# Antibody mutations against a bacterial PD(D/E)XK endonuclease domain-containing protein

The target is a bacterial PD(D/E)XK endonuclease domain-containing protein: MDHHTKTEGDLGVLKAQVDLYTKGYMILLPHTEHAPFDLVIYKNGVFKRVQVKYREVSSKEILEIRFRSVYSNTKGIVSTDVNKDEIDVYCVYCPNTDECYYFNPKKLHNKSLNLRVEIPKNNQLAHIKYASDYREVP

The starting antibody Fv has a heavy chain (HC) and a light chain (LC), each numbered sequentially: VH: EVQLVQSGAEVKKPGASVKVSCKASGYTLTWYLSHWVRQAPGQGLEWIGYILPQVGVITYRRKFQGRVTMTADTSTSTVYMELSSLRSEDTAVYYCARFDVSYLGLAYWGQGTLVTVSS VL: DVQVTQSPSSLSASVGDRVTITCRSSQSLLLYNGKNRLSWYLHKPGKAPQLLIYEASNRASGVPDRFSGSGSGTDFTLTISSLQPEDFATYYCQQDWRFPWTFGQGTKVEIK

Backbone model:
């Protein structure tokens, strides 16, 4: 068996399933590989479509959340936006913290969001967004 | 009826390994988180880690990293915990337990396996 | 790591007594939905641990109503309203909000 579960993307989806299960969600997986989301969660009569990404922190303890995919093909670099009409929850698994962070893609105004993994020692807390504030499904 | 049945007591020498089994019945093992918890004599409960058997996703408490291995055999509905490089302080009763979404906790436990490490 | 600390370490009580055990967490366990990720377990020698309370205040299936949990954030309480002979055991609080999951050191309830 090829170990697709060992790729970063596959690991992210698996870690999200564990995290969401532990938080009381039923996990529904798409029957086909063509779904615009990685999984669906169900709780209390509500279904939400979840897309999962795998992101490492930068060298400055910043977790950058990108709402645009970038990849290369034979024609060069391609950038595509997250389809906010088909996704209810955007999940980012961070291997450095071994935690999942959750966002409502319809409330994301920029192409990216920077989160600090640690609380800074200065008094600029009001202008800083922390990953720890995003640990629950919106 | 959910049941978790563990392998019997073991006596080991320091430096050896032990592999404890936990056979599940009354549910499909692959869909549930299996946790391991131990209690040394005169001590409290200590969480070791978990496995999601469907895909082998695992987390260990850091103090056990490098010495503990959790595996599952879905064909026999059994999870395993192997602890290597045993020390006298590893003497404990080892429990498997299943997390349950309805109770958001470890609702089902095996009977425990006493592992004694002595020279 | 999130530490949870119980008080007292042990207590002696008679059948019929009201017993209170406290648990303090080094970090808040309160979710934005108002629920807390704290559980209580009962453990008797030679038996497996038993889940009593989940989400700080909900009794698990089959747990008698003399057991109740309360508290929020960092401070939690398990109460046994009228102690019965089968309640002499060690009780543990446990957090499952962040890995590693951690148990309190335990509170041994002994017969006076």
């Amino acid at each position: 068996m090829d170990h697709h579960t060992k790729t970063e993307g596959d690991l992210g989806v698996l870690k999200a399933q564990v995290d969401l299960y532990t938080k009381g969600y039923m996990i529904l997986l798409p029957h086909t590989e063509h779904a615009p989301f990685d999984l669906v969660i169900y709780k209390n009569g509500v279904f939400k479509r979840v897309q999962v990404k795998y992101r490492e922190v930068s060298s400055k303890e910043i977790l950058e959340i990108r709402f645009r995919s970038v990849y290369s093909n034979t024609k060069g670099i391609v950038s595509t936006d997250v389809n906010k009409d088909e996704i209810d929850v955007y999940c980012v698994y961070c291997p450095n913290t071994d935690e999942c962070y959750y966002f409502n893609p319809k409330k994301l105004h920029n192409k990216s969001l920077n989160l600090r993994v640690e609380i800074p020692k200065n008094n600029q807390l009001a202008h800083i967004k922390y990953a720890s504030d995003y640990r629950e499904v919106p | 009826e959910v049941q978790l049945v563990q392998s019997g007591a073991e006596v080991k020498k320091p430096g050896a390994s032990v592999k404890v089994s936990c056979k599940a019945s009354g549910y499909t093992l692959t869909w549930y988180l299996s946790h391991w918890v131990r209690q040394a004599p005169g001590q409290g409960l200590e969480w070791i880690g978990y496995i999601l058997p469907q895909v082998g996703v695992i987390t260990y408490r850091r103090k056990f990293q490098g010495r503990v291995t959790m595996t599952a055999d879905t064909s026999t509905s059994t999870v395993y915990m192997e602890l290597s490089s045993l020390r006298s302080e590893d003497t404990a009763v080892y429990y498997c337990a299943r997390f349950d979404v309805s109770y958001l906790g470890l609702a089902y436990w095996g009977q425990g396996t006493l592992v004694t490490v002595s020279s | 790591d999130v530490q949870v600390t119980q008080s007292p370490s042990s207590l002696s009580a008679s059948v019929g007594d009201r017993v209170t055990i406290t648990c303090r967490s080094s970090q808040s366990l309160l979710l934005y939905n108002g629920k807390n990720r704290l559980s209580w377990y009962l453990h008797k020698p030679g038996k497996a641990p038993q889940l009593l309370i989940y989400e700080a205040s909900n009794r698990a299936s089959g747990v008698p109503d003399r057991f109740s949990g309360s508290g929020s954030g960092t401070d939690f309480t398990l109460t046994i309203s009228s102690l019965q002979p089968e309640d002499f055991a060690t009780y543990y609080c446990q957090q499952d909000w962040r890995f590693p999951w951690t148990f309190g050191q335990g509170t041994k309830v002994e017969i006076k």

All structures here are computed models of the antibody with its target, and the binding outcomes drawn from them are predictions, not measurements.

## The light chain loops

The first mutant changes W to Y at position 97 of the LC, in CDR-L3. The tryptophan rests against target K23, R135 and E136, and makes a backbone hydrogen bond to R135.

Predicted binding is weaker, so the starting design remains the incumbent, the best design so far and the base for the next mutant. The mutant cannot be placed reliably on the target, leaving its contacts unknown. Tyrosine is still aromatic, but its smaller ring probably covers these long target side chains less well.

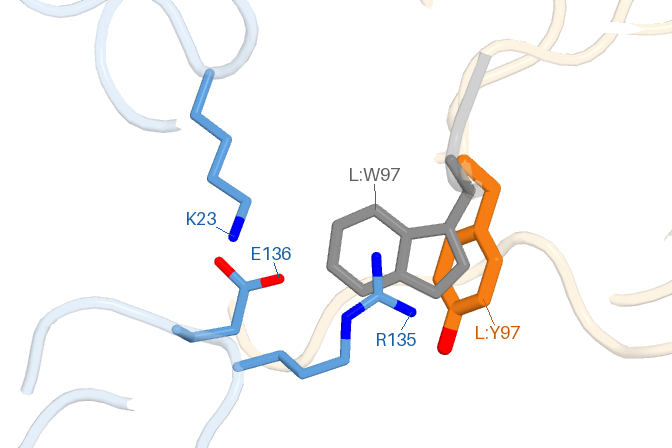
W to Y at LC position 97, with the old side chain in gray, the new one in orange, and target K23, R135 and E136 in blue. Dashes in these pictures mark polar contacts in a single prediction; the text counts only contacts that most of the models share.

The next mutant pairs W to Y at LC position 97 with V to P at HC position 101, in CDR-H3. The valine touches target Y21 and G24, while the tryptophan has the contacts just described.

The pair ranks lower and is set aside. Its modeled complex is too uncertain to read. Proline could constrain the loop, but the tyrosine mutation already ranks lower alone, so proline's share is unclear.

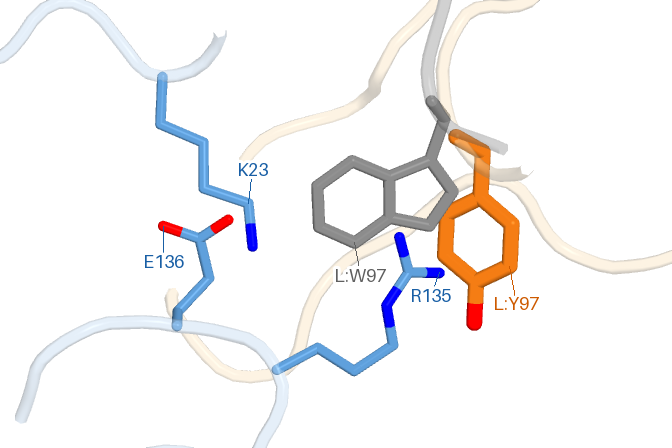
The double mutant's W to Y mutation at LC position 97, beside target K23, R135 and E136.

Another mutant changes W to E at LC position 97, replacing the ring that lies against target K23, R135 and E136 with an acid.

This is expected to reduce affinity sharply, and the tryptophan stays. No dependable binding geometry emerges. Although glutamate might pair with the target's lysine or arginine, it gives up the aromatic surface and brings negative charge near target E136. Together with the tyrosine result, this suggests that a broad ring matters here.

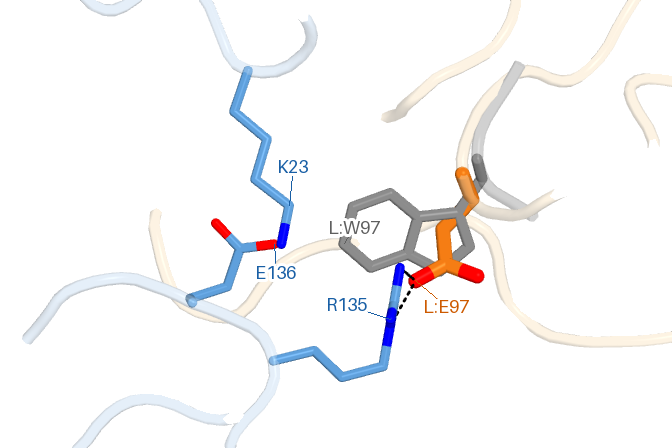
W to E at LC position 97, with target K23, R135 and E136.

In CDR-L1, the mutation is R to Q at LC position 37. The arginine donates a hydrogen bond to the backbone of target T22.

The mutant ranks far lower than the incumbent, and its position on the target is unresolved. Glutamine can also donate hydrogen bonds, but it is shorter and uncharged, and may not reach that backbone.

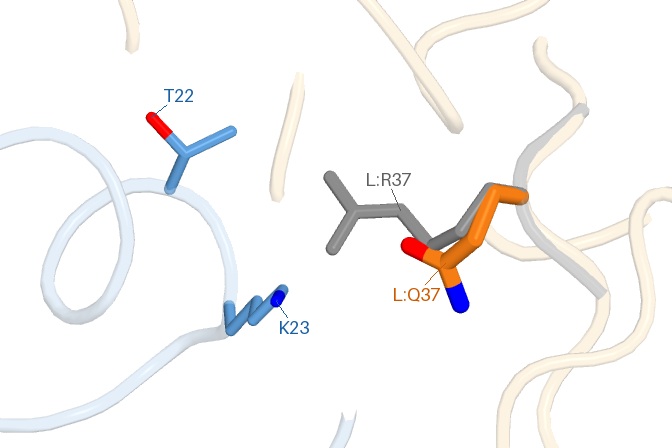
R to Q at LC position 37, overlaid on the incumbent's pose near target T22 and K23.

Back in CDR-L3 comes R to N at LC position 98. This arginine forms a salt bridge with target E99 and lies against target R135, despite their shared positive charge.

Predicted binding is much weaker, so arginine is retained. There is no trustworthy complex to inspect, but losing the salt bridge plausibly costs more than relieving the repulsion gains.

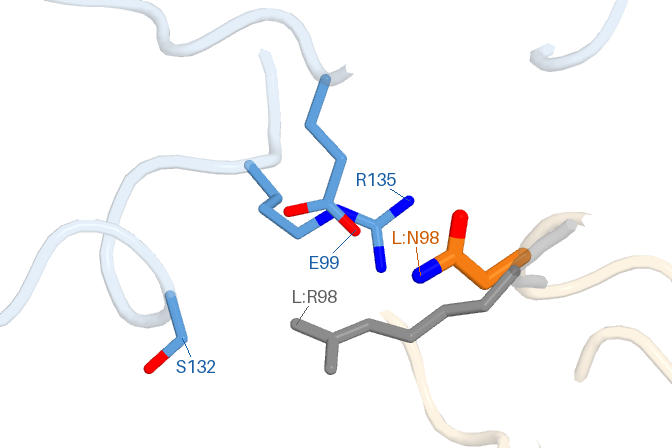
R to N at LC position 98, superimposed on the incumbent's pose with target E99, S132 and R135.

## CDR-H2 and CDR-L1

The next mutant changes V to A at HC position 55, in CDR-H2, where the valine meets the helical target residue L14.

The mutation is expected to enhance affinity, and this mutant becomes the incumbent. Alanine still touches L14. Elsewhere, HC Y50 gains a hydrogen bond to target K15, and LC Y32 gains one to the backbone of target D133. A smaller side chain may let the antibody settle differently while preserving the nonpolar contact.

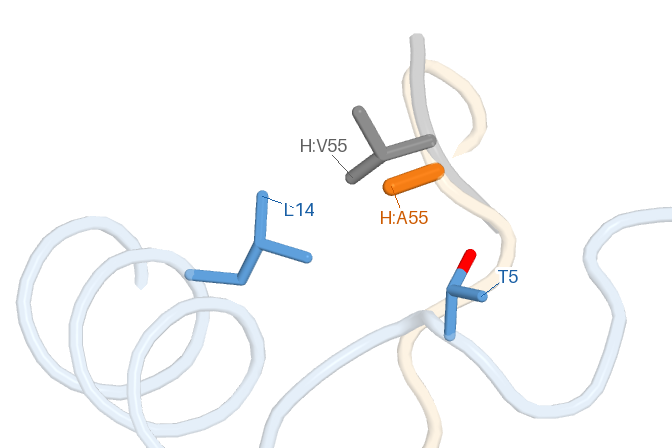
V to A at HC position 55, with target T5 and L14.

With that alanine carried forward, L to K is tried at LC position 31, in CDR-L1. The leucine leans on E136 in a target loop.

The mutant ranks lower and is dropped. Lysine still touches E136 but forms no salt bridge. Meanwhile, LC Y32 loses its backbone hydrogen bond to E136, and LC W97 loses contact with target K23. The likely cost is this disturbance of its neighbors: placing opposite charges close together does not ensure that they pair.

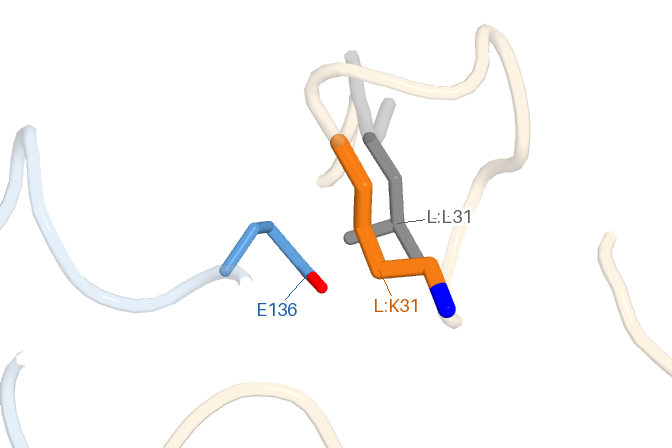
L to K at LC position 31, next to target E136.

## The heavy chain along the helical surface

Two HC mutations now come together: L to I at position 33, in CDR-H1, and F to T at position 99, in CDR-H3. In the incumbent, the leucine contacts target V18 and the phenylalanine contacts target T22.

Predicted binding is far weaker, and neither is kept. The model settles on no convincing arrangement. Isoleucine branches closer to the backbone, and threonine replaces a large ring with a small polar group. Either could spoil the fit against the helix, and their effects cannot be separated.

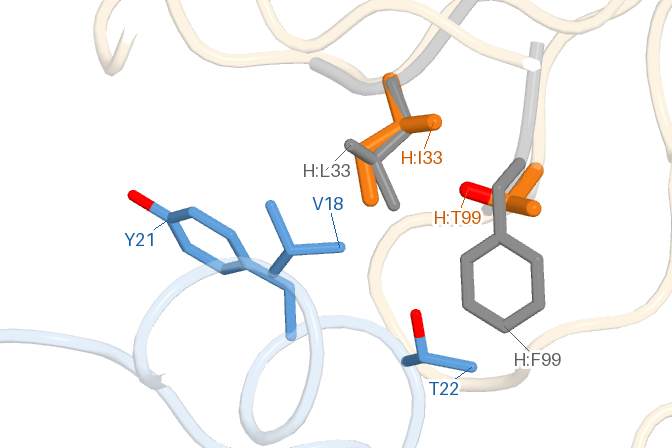
L to I at HC position 33 and F to T at HC position 99, overlaid on the incumbent's pose with target V18, Y21 and T22.

In CDR-H2, the next mutation is Q to D at HC position 54. The glutamine only grazes target L14.

This mutant ranks far lower, leaving the incumbent in place. Its contacts cannot be assigned with confidence, and so light an original contact hardly explains the loss. One possibility is that a charged group, which prefers water, is poorly tolerated beside a nonpolar leucine.

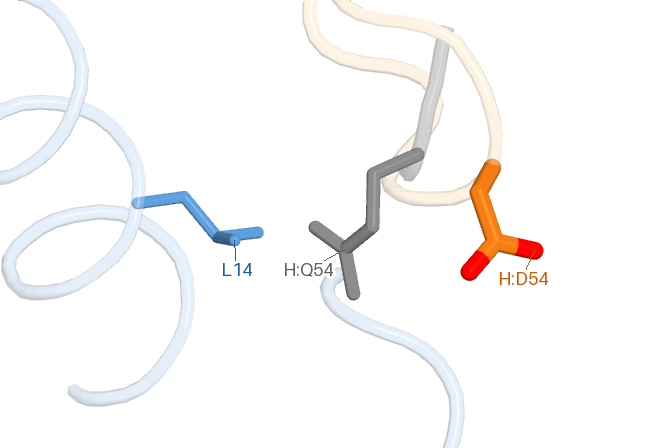
Q to D at HC position 54, beside target L14.

In CDR-H3, L to I at HC position 104 reshapes a side chain that brushes target T22, K23 and G24.

The mutation is expected to reduce affinity, so leucine stays. Isoleucine keeps faint contact with T22 and G24 but no longer reaches K23. Since the two side chains are alike in size and hydrophobicity, the position of the branch probably matters.

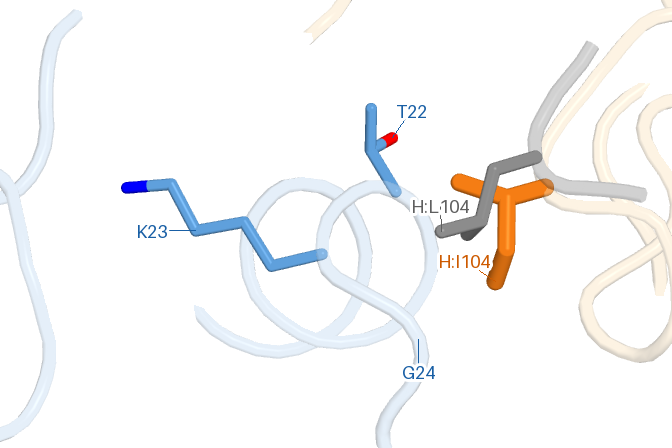
L to I at HC position 104, with target T22, K23 and G24.

## The target's charged patch and Y21

The next mutant changes R to G at LC position 98, removing the side chain that pairs with target E99 and sits near target R135.

Predicted binding is much weaker, and the incumbent stands. The mutant has no well-defined placement. Glycine may loosen the loop, but asparagine fares similarly here, which points to their shared loss of a long, positive side chain.

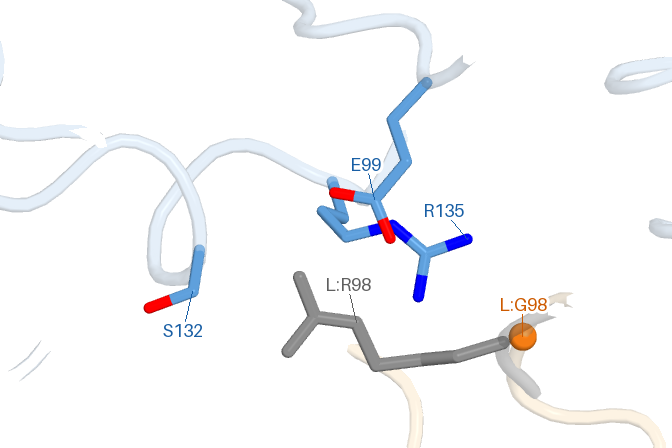
R to G at LC position 98, laid over the incumbent's pose with target E99, S132 and R135.

Each chain's first CDR now receives a mutation: Y to F at HC position 32 and Y to T at LC position 32. The HC tyrosine has no consistent target contact. The LC tyrosine hydrogen bonds to the backbone of target D133, and meets target E136 through packing and a backbone hydrogen bond.

The double mutant ranks higher and takes over as the incumbent. HC F32 lightly touches target Y21. LC T32 gives up the D133 bond, but keeps the E136 contacts and adds a hydrogen bond to that residue. A short hydroxyl-bearing side chain may suit the glutamate, and a less polar ring may suit Y21, but neither mutation is tested alone.

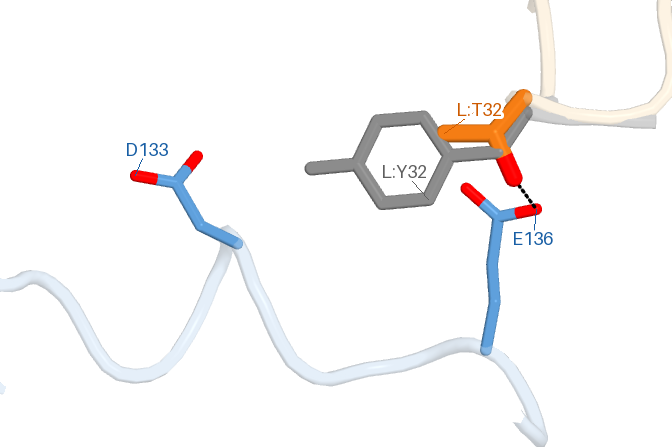
Y to T at LC position 32, with target D133 and E136.

## CDR-H3

On this background, D to L at HC position 100 replaces an aspartate that only skims target Y21.

Predicted binding is stronger, and the leucine joins the incumbent. It too makes only marginal contact with Y21, so the visible gains lie elsewhere. HC W31 now lies against target Q17 and Y21 and hydrogen bonds to Q17, while HC A55 loses contact with target L14. Exchanging a charge for a nonpolar group may help CDR-H1 approach the helix.

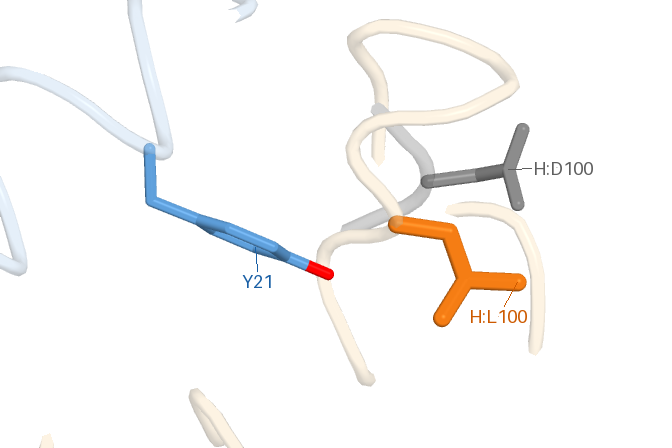
D to L at HC position 100, near target Y21.

Further along the loop, the mutation is L to P at HC position 104, where leucine still lightly contacts target T22, K23 and G24.

This is expected to reduce affinity greatly and is not adopted. The resulting complex is too uncertain to assign contacts. Proline restricts the backbone more severely than isoleucine does, so both results fit the idea that this position helps set the loop's shape.

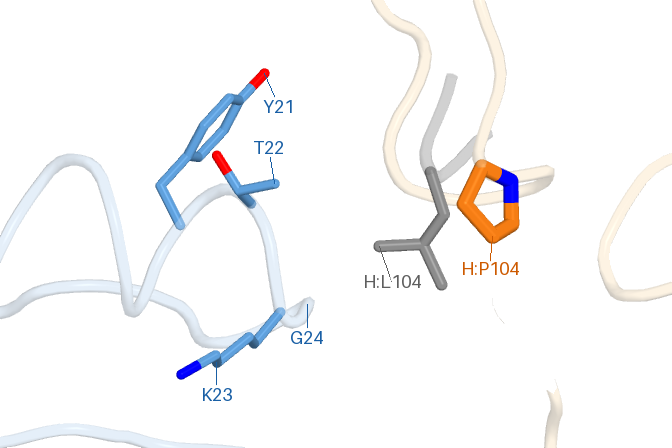
L to P at HC position 104, with target Y21, T22, K23 and G24.

## The interface as a whole

The best design carries Y to F at HC position 32, V to A at HC position 55, D to L at HC position 100, and Y to T at LC position 32. It ranks far higher than the start, and its interface is modeled with confidence.

Its sequence is: VH: EVQLVQSGAEVKKPGASVKVSCKASGYTLTWFLSHWVRQAPGQGLEWIGYILPQAGVITYRRKFQGRVTMTADTSTSTVYMELSSLRSEDTAVYYCARFLVSYLGLAYWGQGTLVTVSS VL: DVQVTQSPSSLSASVGDRVTITCRSSQSLLLTNGKNRLSWYLHKPGKAPQLLIYEASNRASGVPDRFSGSGSGTDFTLTISSLQPEDFATYYCQQDWRFPWTFGQGTKVEIK

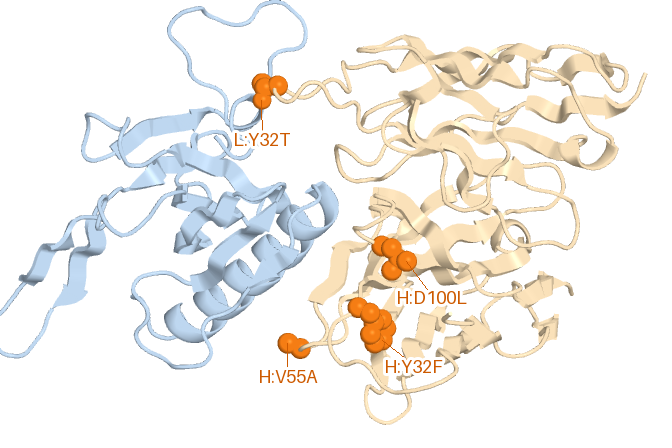
The final complex, with the target in pale blue, the antibody in pale orange, and side chains that differ from the start as orange spheres.

Along the target's helical surface from L11 to K23, the predictions favor nonpolar and aromatic side chains. HC W31, L33, Y50, L52, V57, F99 and V101 cover it, together with LC W101. Hydrogen bonds supplement this packing, notably from HC W31 to target Q17, HC Y50 and T59 to target K15, and the long LC R37 to the backbone of target T22.

At the charged patch, they favor a broad ring at LC 97, arginine at LC 98 to pair with target E99, and leucine over lysine at LC 31. Alanine at HC 55 and leucine at HC 100 are preferred, apparently for the contacts they allow elsewhere. Phenylalanine at HC 32 and threonine at LC 32 are supported only as a pair.

The predictions argue against acids at LC 97 or HC 54, shortening the arginines at LC 37 and 98, combining isoleucine at HC 33 with threonine at HC 99, and placing isoleucine or proline at HC 104.